The target is a Cro/CI family transcriptional regulator from Comamonadaceae, or possibly one domain of it. The site considered here is a mostly helical surface with adjoining loops, and the binder is a nanobody.

Target sequence: MKPSALLAYFGSQAAIARTLGCSQPSVNEWFEKDSVPEGRQYQAQLATNGELVADRPADRAAALGLSPGGAAHCLSPSVSEGAHA

Starting nanobody: QVQLQESGGGLVQAGGSLRLSCAASGRTFSSLNLGWFRQAPGKEREFVAAVNGNRGKTYNADSVKGRFTISRDNAKNTVSLQMNSLKPEDTAVYYCAAVEVSRYYGTGPFYWGQGTQVTVSS

Here is the predicted structure of the unmutated complex.
């Protein structure tokens, strides 16, 4: 999903940040880049009961200019960025 | 706060089955959206399956559709993942996840278990 889909579902950048356990500046960076980190997309998919769906690996690789199928690394870390209070 | 404890991981032959369980404590279990994620070494954490607290609607990742079944037992405060027709690519640490969704309090933060290892040998 794109950052705009998160905004439409959750209503604000603050709500997105609270739900996913990240900072609002991090969420704002996603809007500036028009890209949601892969681990955050999976979190959003659970938080929405699958109404928002994480991008397929092929679609994500194409957006980064990489071949699909795992021959290249995604830049996104795991969801281990953790929750903030 | 919600605390999550996974169990049921282990080593299994390809084509075999395994059932994971996750016990949740703390908040009212029926209000939690629950799910399973997995992470293989050197890969990002991947969504596996989820079940909502409101209507029990389930969602599966395409890679496990037809093979894995998520279920919840509100009487026992557990969510389970039945994994059938296991493949070596299913090898990963499996994490239980929970999030509370409430009209009155908004959506709460994510809670994670410590994970349980599933290894599928060929």
């Amino acid at each position: 999903m794109k950052p705009s889909a998160l905004l439409a579902y959750f209503g604000s950048q603050a709500a997105i940040a609270r739900t996913l356990g990240c900072s609002q500046p991090s969420v704002n960076e996603w809007f500036e880049k028009d890209s949601v980190p892969e681990g955050r997309q999976y979190q959003a998919q659970l938080a929405t009961n699958g109404e928002l769906v994480a991008d397929r690996p092929a679609d994500r690789a194409a957006a980064l200019g990489l071949s699909p199928g795992g021959a290249a690394h995604c830049l996104s870390p795991s969801v281990s960025e953790g929750a903030h209070a | 706060q919600v605390q999550l404890q996974e169990s049921g991981g282990g080593l299994v032959q390809a084509g075999g089955s395994l059932r994971l369980s996750c016990a949740a404590s703390g908040r009212t279990f029926s209000s939690l959206n629950l799910g399973w994620f997995r992470q293989a070494p050197g890969k990002e954490r991947e969504f596996v399956a989820a079940v909502n607290g409101n209507r029990g609607k389930t969602y599966n990742a395409d890679s496990v559709k037809g093979r894995f079944t998520i279920s919840r037992d509100n009487a026992k405060n557990t969510v389970s993942l039945q994994m059938n027709s296991l493949k070596p690519e299913d090898t990963a640490v499996y994490y239980c996840a929970a999030v509370e969704v409430s009209r009155y309090y908004g959506t709460g933060p994510f809670y994670w278990g410590q994970g349980t290892q599933v290894t599928v040998s060929s």

Numbering runs sequentially along each chain and follows no antibody scheme. Nothing here is measured: all structures and outcomes are computed predictions. Mutations are always in the nanobody, and each step is compared with the baseline, the best design up to that point.

## Step 1

Y105G removes an aromatic ring from CDR3, and T107E adds a negative charge nearby. The starting design cannot be placed reliably on the target, so neither original residue has known contacts. Predicted binding is reduced, and the placement stays uncertain.

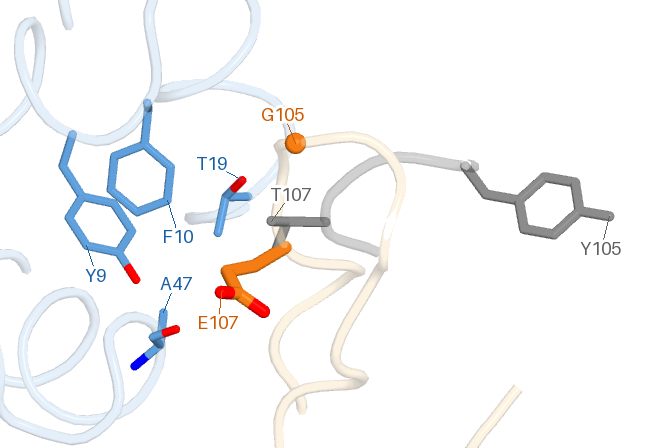
Y105G and T107E near target Y9, F10, T19 and A47, with old side chains gray, new ones orange and target residues blue. Only one of the repeated predictions is pictured each time, with dashes for its possible hydrogen bonds; the text follows the consensus of the predictions, so the two can differ.

## Step 2

R103D and T107E make CDR3 more acidic, again at positions without defined contacts. The variant is a poorer predicted binder, with no dependable pose to show why.

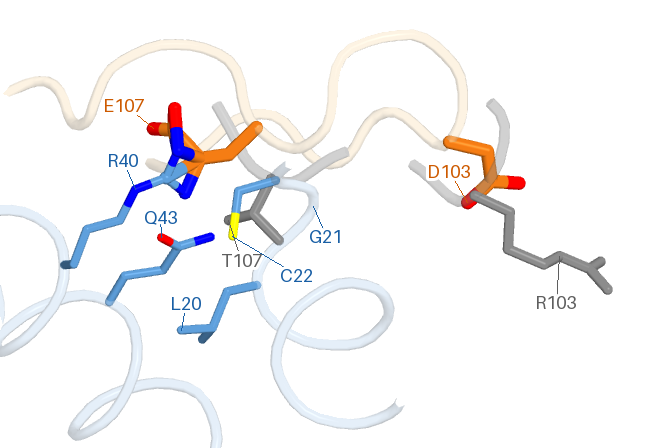
R103D and T107E near target L20, R40 and Q43.

## Step 3

N52D in CDR2 accompanies V99L and F110Y in CDR3, all without established partners. The combination is predicted to be damaging. Its binding mode is also unresolved.

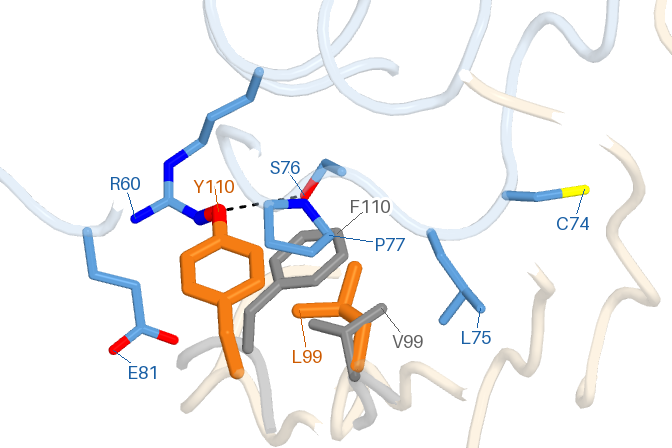
V99L and F110Y near target R60, L75 and P77.

## Step 4

Y104P restricts the CDR3 backbone and is paired with T107E; the original contacts are unknown. Predicted binding is reduced, and no clear interface emerges.

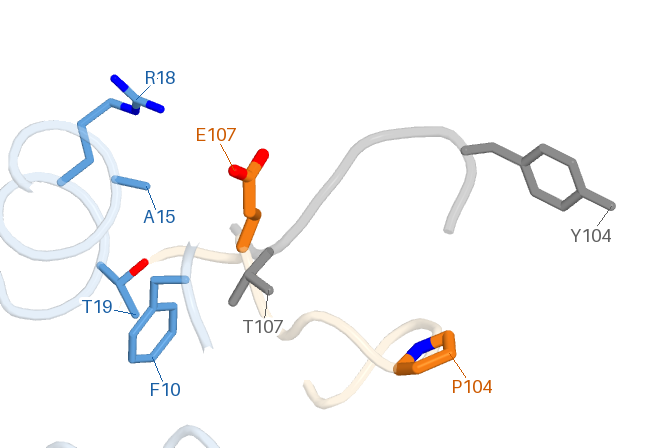
Y104P and T107E near target F10, A15, R18 and T19.

## Step 5

N33L swaps a polar CDR1 residue, with no assigned partner, for a hydrophobic one. This is a poorer predicted binder, still without a settled position on the target.

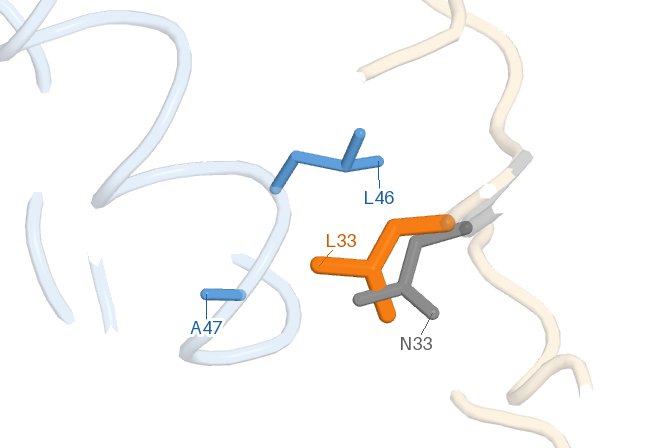
N33L near target L46 and A47.

## Step 6

L34F puts an aromatic ring at the next CDR1 position, whose contacts are likewise undefined. The mutation is predicted to be advantageous and enters the baseline. A credible pose appears, although F34 only grazes target L46. The ring may act indirectly, by supporting the binding loops.

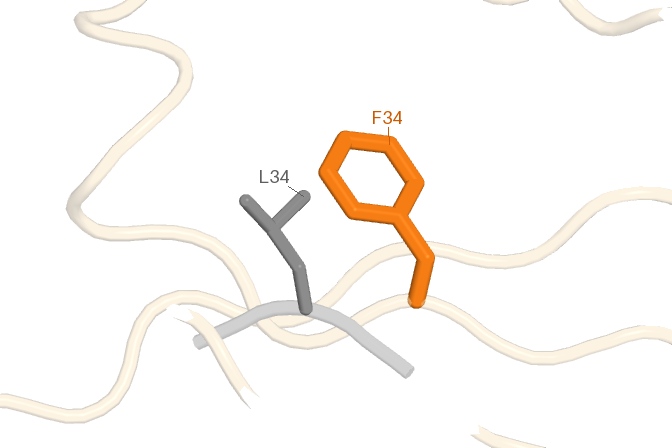
Close-up of L34F.

## Step 7

E100G and T107E both alter CDR3. E100 has no persistent target contact, while T107 rests against target F10, T19 and A47. Predicted binding is reduced. The pose becomes uncertain, possibly because glycine loosens the loop or glutamate fits poorly into the threonine's space.

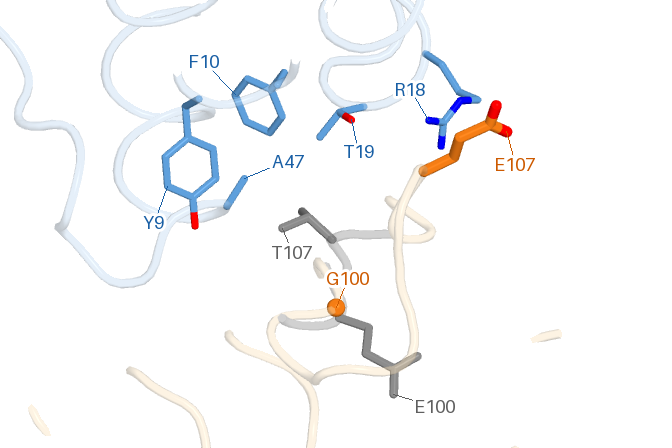
E100G and T107E near target F10, R18, T19 and A47.

## Step 8

V101G and Y104P change the flexibility of CDR3. V101 lies against target A47 and N49, whereas Y104 has no lasting partner. The variant is a better predicted binder, and both mutations are kept.

G101 only brushes target N49, and P104 makes no stable contact, but the pose shifts. Binder Y105 now meets target T48 and hydrogen-bonds to N49, and binder D62 reaches target P57. Binder T107 leaves target A47, and binder F110 leaves target L20. A reshaped loop is the likely explanation.

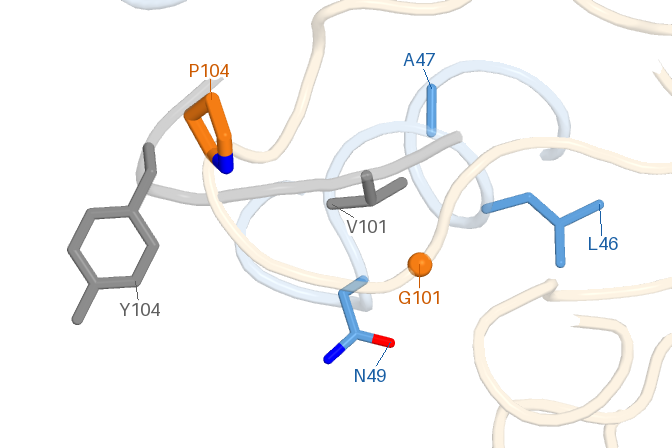
V101G and Y104P near target L46, A47 and N49.

## Step 9

G106S is combined with T107E in CDR3. The G106 backbone hydrogen-bonds to target T19 and the A47 backbone, while T107 lightly touches target R18 and T19. Predicted binding is greatly reduced. No reliable pose remains, perhaps because this loop arrangement needs glycine's close approach, though neither mutation is tested alone.

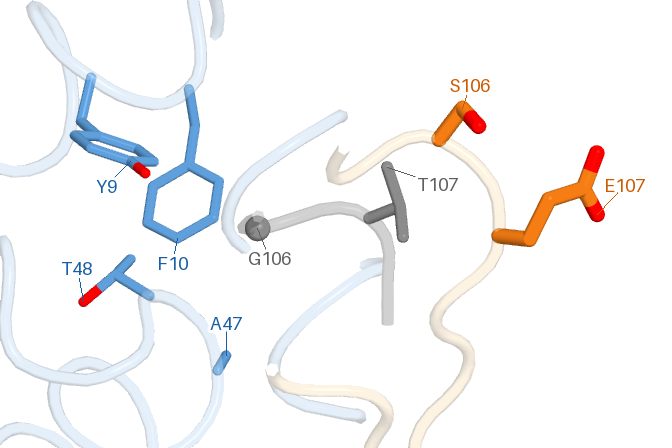
G106S and T107E near target Y9, F10, A47 and T48.

## Step 10

S102V, T107E and P109Q all fall in CDR3. S102 has no consistent partner, T107 skims target R18 and T19, and P109 skims T19. Predicted binding is improved, and all three join the baseline.

In a shifted pose, E107 forms a salt bridge with target R18, while Q109 stays marginal. The V102 backbone hydrogen-bonds to target Y9 and the A47 backbone. Binder P104 settles against target Y9. Binder Y105 trades target T48 and N49 for contact with G11 and a backbone-to-backbone bond with Y9. Valine favors extended backbones and may help align these bonds. T107E appears only in poorer predicted binders before this step, so its value probably depends on its neighbors.

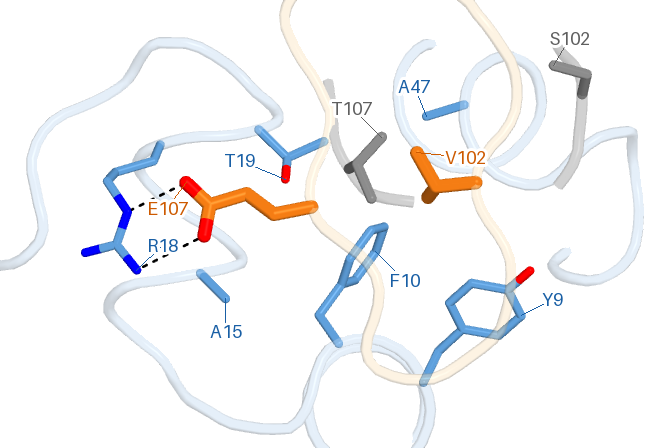
S102V and T107E near target Y9, R18 and A47.

## Step 11

Y59G trims a CDR2 residue that grazes target Q45 and G50. G108I adds bulk in CDR3, where the glycine backbone hydrogen-bonds to target T19. The pair is predicted to be damaging.

The nanobody adopts a different pose, with I108 against target G39, R40 and Q43 and G59 just reaching target N49. These contacts apparently fail to compensate for the original arrangement and its T19 bond.

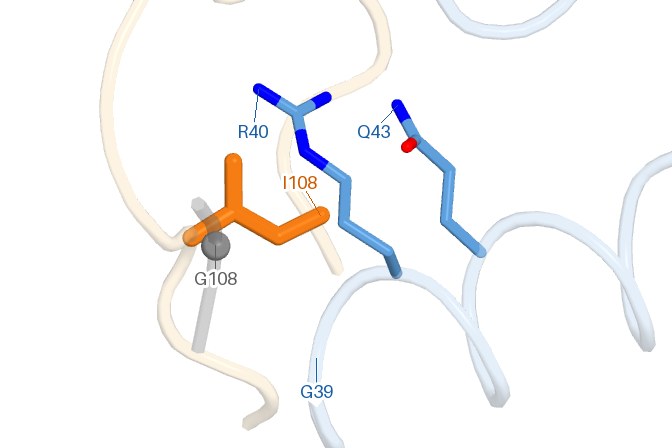
G108I near target G39, R40 and Q43.

## Step 12

V102S and E107T restore two starting residues. V102 supplies backbone bonds to target Y9 and A47, and E107 pairs with target R18. The result is a much poorer predicted binder.

The pose shifts and these interactions vanish, along with the hold of binder P104 and Y105 on target Y9 and G11. T107 merely brushes target T19, and a new bond from the binder G101 backbone to target N49 seems a poor substitute. Since Q109 remains, P109Q alone does not account for the gain in step 10.

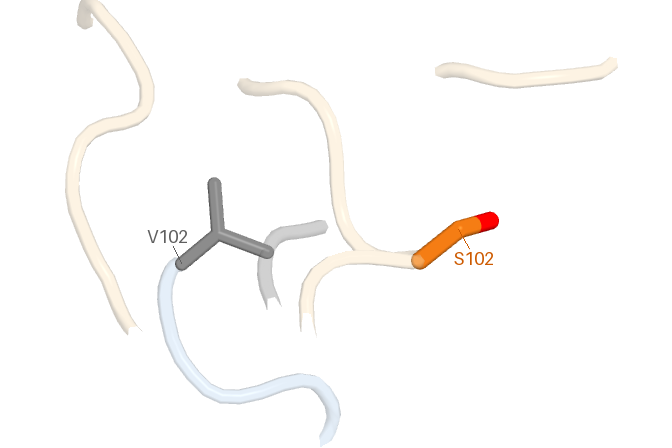
Close-up of V102S.

## Step 13

F34W enlarges the CDR1 ring at the edge of target L46, and R103M removes a CDR3 charge in slight contact with target Y9. Predicted binding is reduced. Both new residues keep the same light contacts, which leaves the loss unexplained.

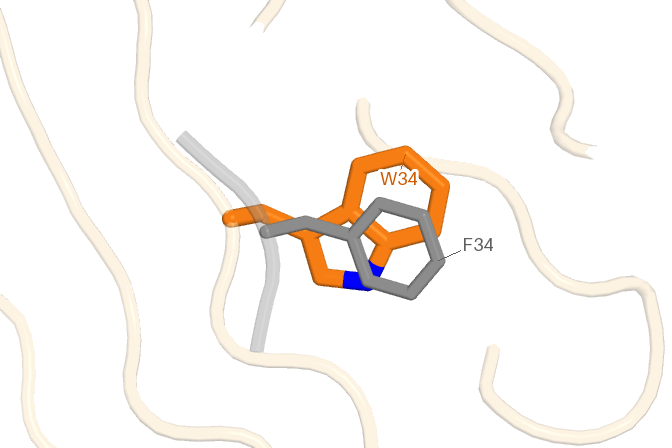
Close-up of F34W.

## Step 14

Y59L in CDR2 is paired with G106S in CDR3. Y59 grazes target Q45 and G50, and G106 now only grazes target F10. Together they are predicted to be advantageous, and both are retained.

L59 lies against target Y42, a suitable aromatic partner for leucine, while S106 stays at the edge of F10. Binder F37 gains target L46 and binder E107 gains target A15, although binder N33 loses its packing against L46. Better hydrophobic fit plausibly drives the gain. Serine may be acceptable now because position 106 no longer makes the backbone bonds it had before step 9.

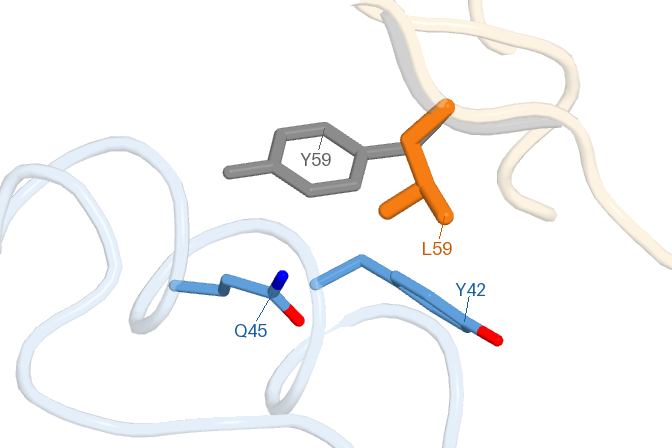
Y59L near target Y42 and Q45.

## Step 15

G108Y alone replaces the CDR3 glycine whose backbone bonds to target T19. It is predicted to be severely damaging. The pose is no longer dependable, suggesting that the position lacks room for a ring or needs a backbone shape that favors glycine.

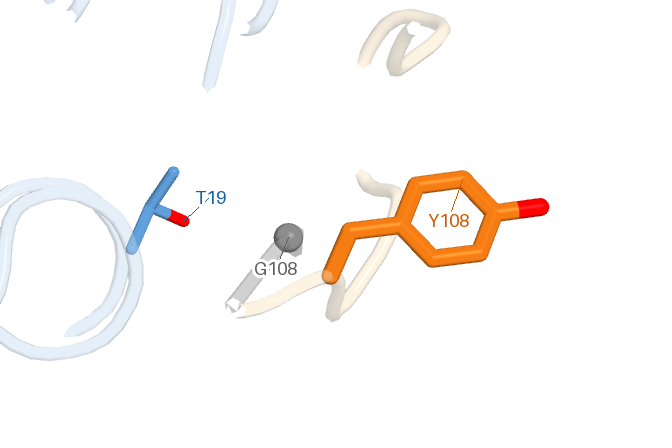
G108Y near target T19.

## Step 16

Y105M and G108V both modify CDR3. Y105 contacts target G11 and bonds backbone-to-backbone with target Y9, while G108 bonds to T19. Predicted binding is sharply reduced.

M105 preserves the tyrosine's interactions, but V108 loses the hydrogen bond and only skims target R18 and T19. The pose shifts, and binder F110 leaves target L20. Valine is the likelier cause, consistent with the other replacements of G108.

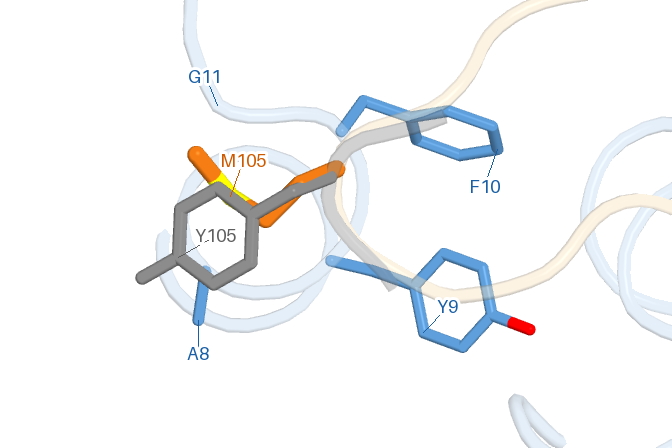
Y105M near target A8, Y9, F10 and G11.

## Step 17

Y105G removes the side chain from the residue contacting target G11 and the Y9 backbone. Predicted binding is essentially unchanged, and the baseline keeps its tyrosine. G105 loses the G11 contact but retains the Y9 bond, so this position appears to work mainly through its backbone.

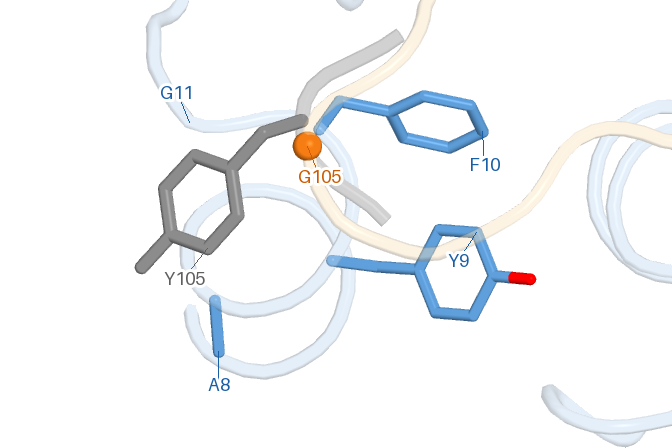
Y105G near target A8, Y9, F10 and G11.

## Step 18

V102L lengthens the CDR3 residue bonded to target Y9 and A47. E107S shortens the one that contacts target A15 and pairs with R18. The variant is a poorer predicted binder.

L102 keeps its backbone bonds and S107 still meets A15, but the salt bridge is gone, and binder F37 loses target L46. The missing charge pair is a likely cause, although leucine may contribute.

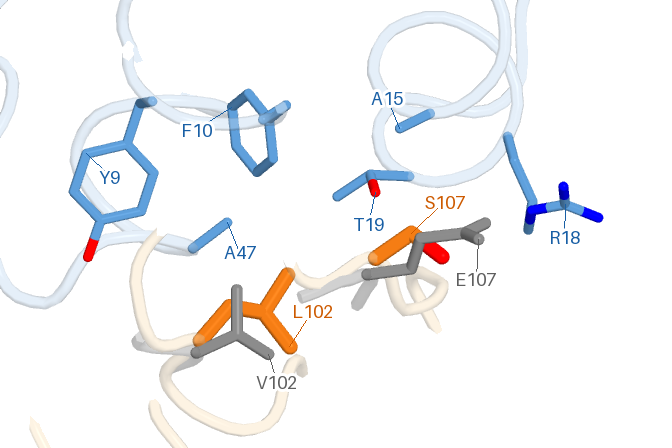
V102L and E107S near target Y9, A15, R18 and A47.

## The resulting design

The best design is that of step 14, carrying L34F, Y59L, V101G, S102V, Y104P, G106S, T107E and P109Q. It is a far better predicted binder than the starting nanobody, with a moderately confident interface.

Final sequence: QVQLQESGGGLVQAGGSLRLSCAASGRTFSSLNFGWFRQAPGKEREFVAAVNGNRGKTLNADSVKGRFTISRDNAKNTVSLQMNSLKPEDTAVYYCAAVEGVRPYSEGQFYWGQGTQVTVSS

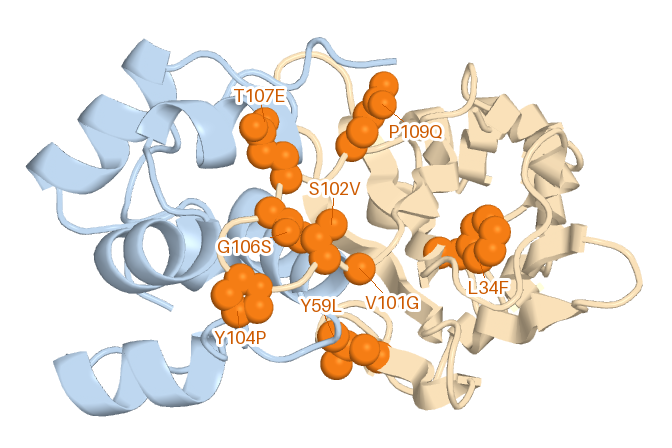
The whole final complex, with the target pale blue, the binder pale orange and side chains that differ from the start as orange spheres.

## What the predictions favor

The predictions favor a CDR3 that binds through its backbone: binder 102 to target Y9 and A47, 105 to Y9, and 108 to T19. Valine at 102 with glutamate at 107, facing target R18, is the preferred pairing, and P104 adds contact with Y9. The side chain at 105 appears dispensable.

Hydrophobic residues cover the rest of the site. Binder F37, A50, V99 and F110 gather around target L46, with F110 also reaching L20, Q43 and A47. Binder F47 and L59 cover target Y42. Polar binder N33 hydrogen-bonds to target N49 and the L46 backbone, and phenylalanine is favored at binder 34 despite little direct contact.

The predictions argue against replacing G108 with a branched or aromatic residue, and against reverting positions 102 and 107 together. Mutations at 106 and 107 should be judged in their loop context, since residues present in poorer predicted binders also appear in the best one.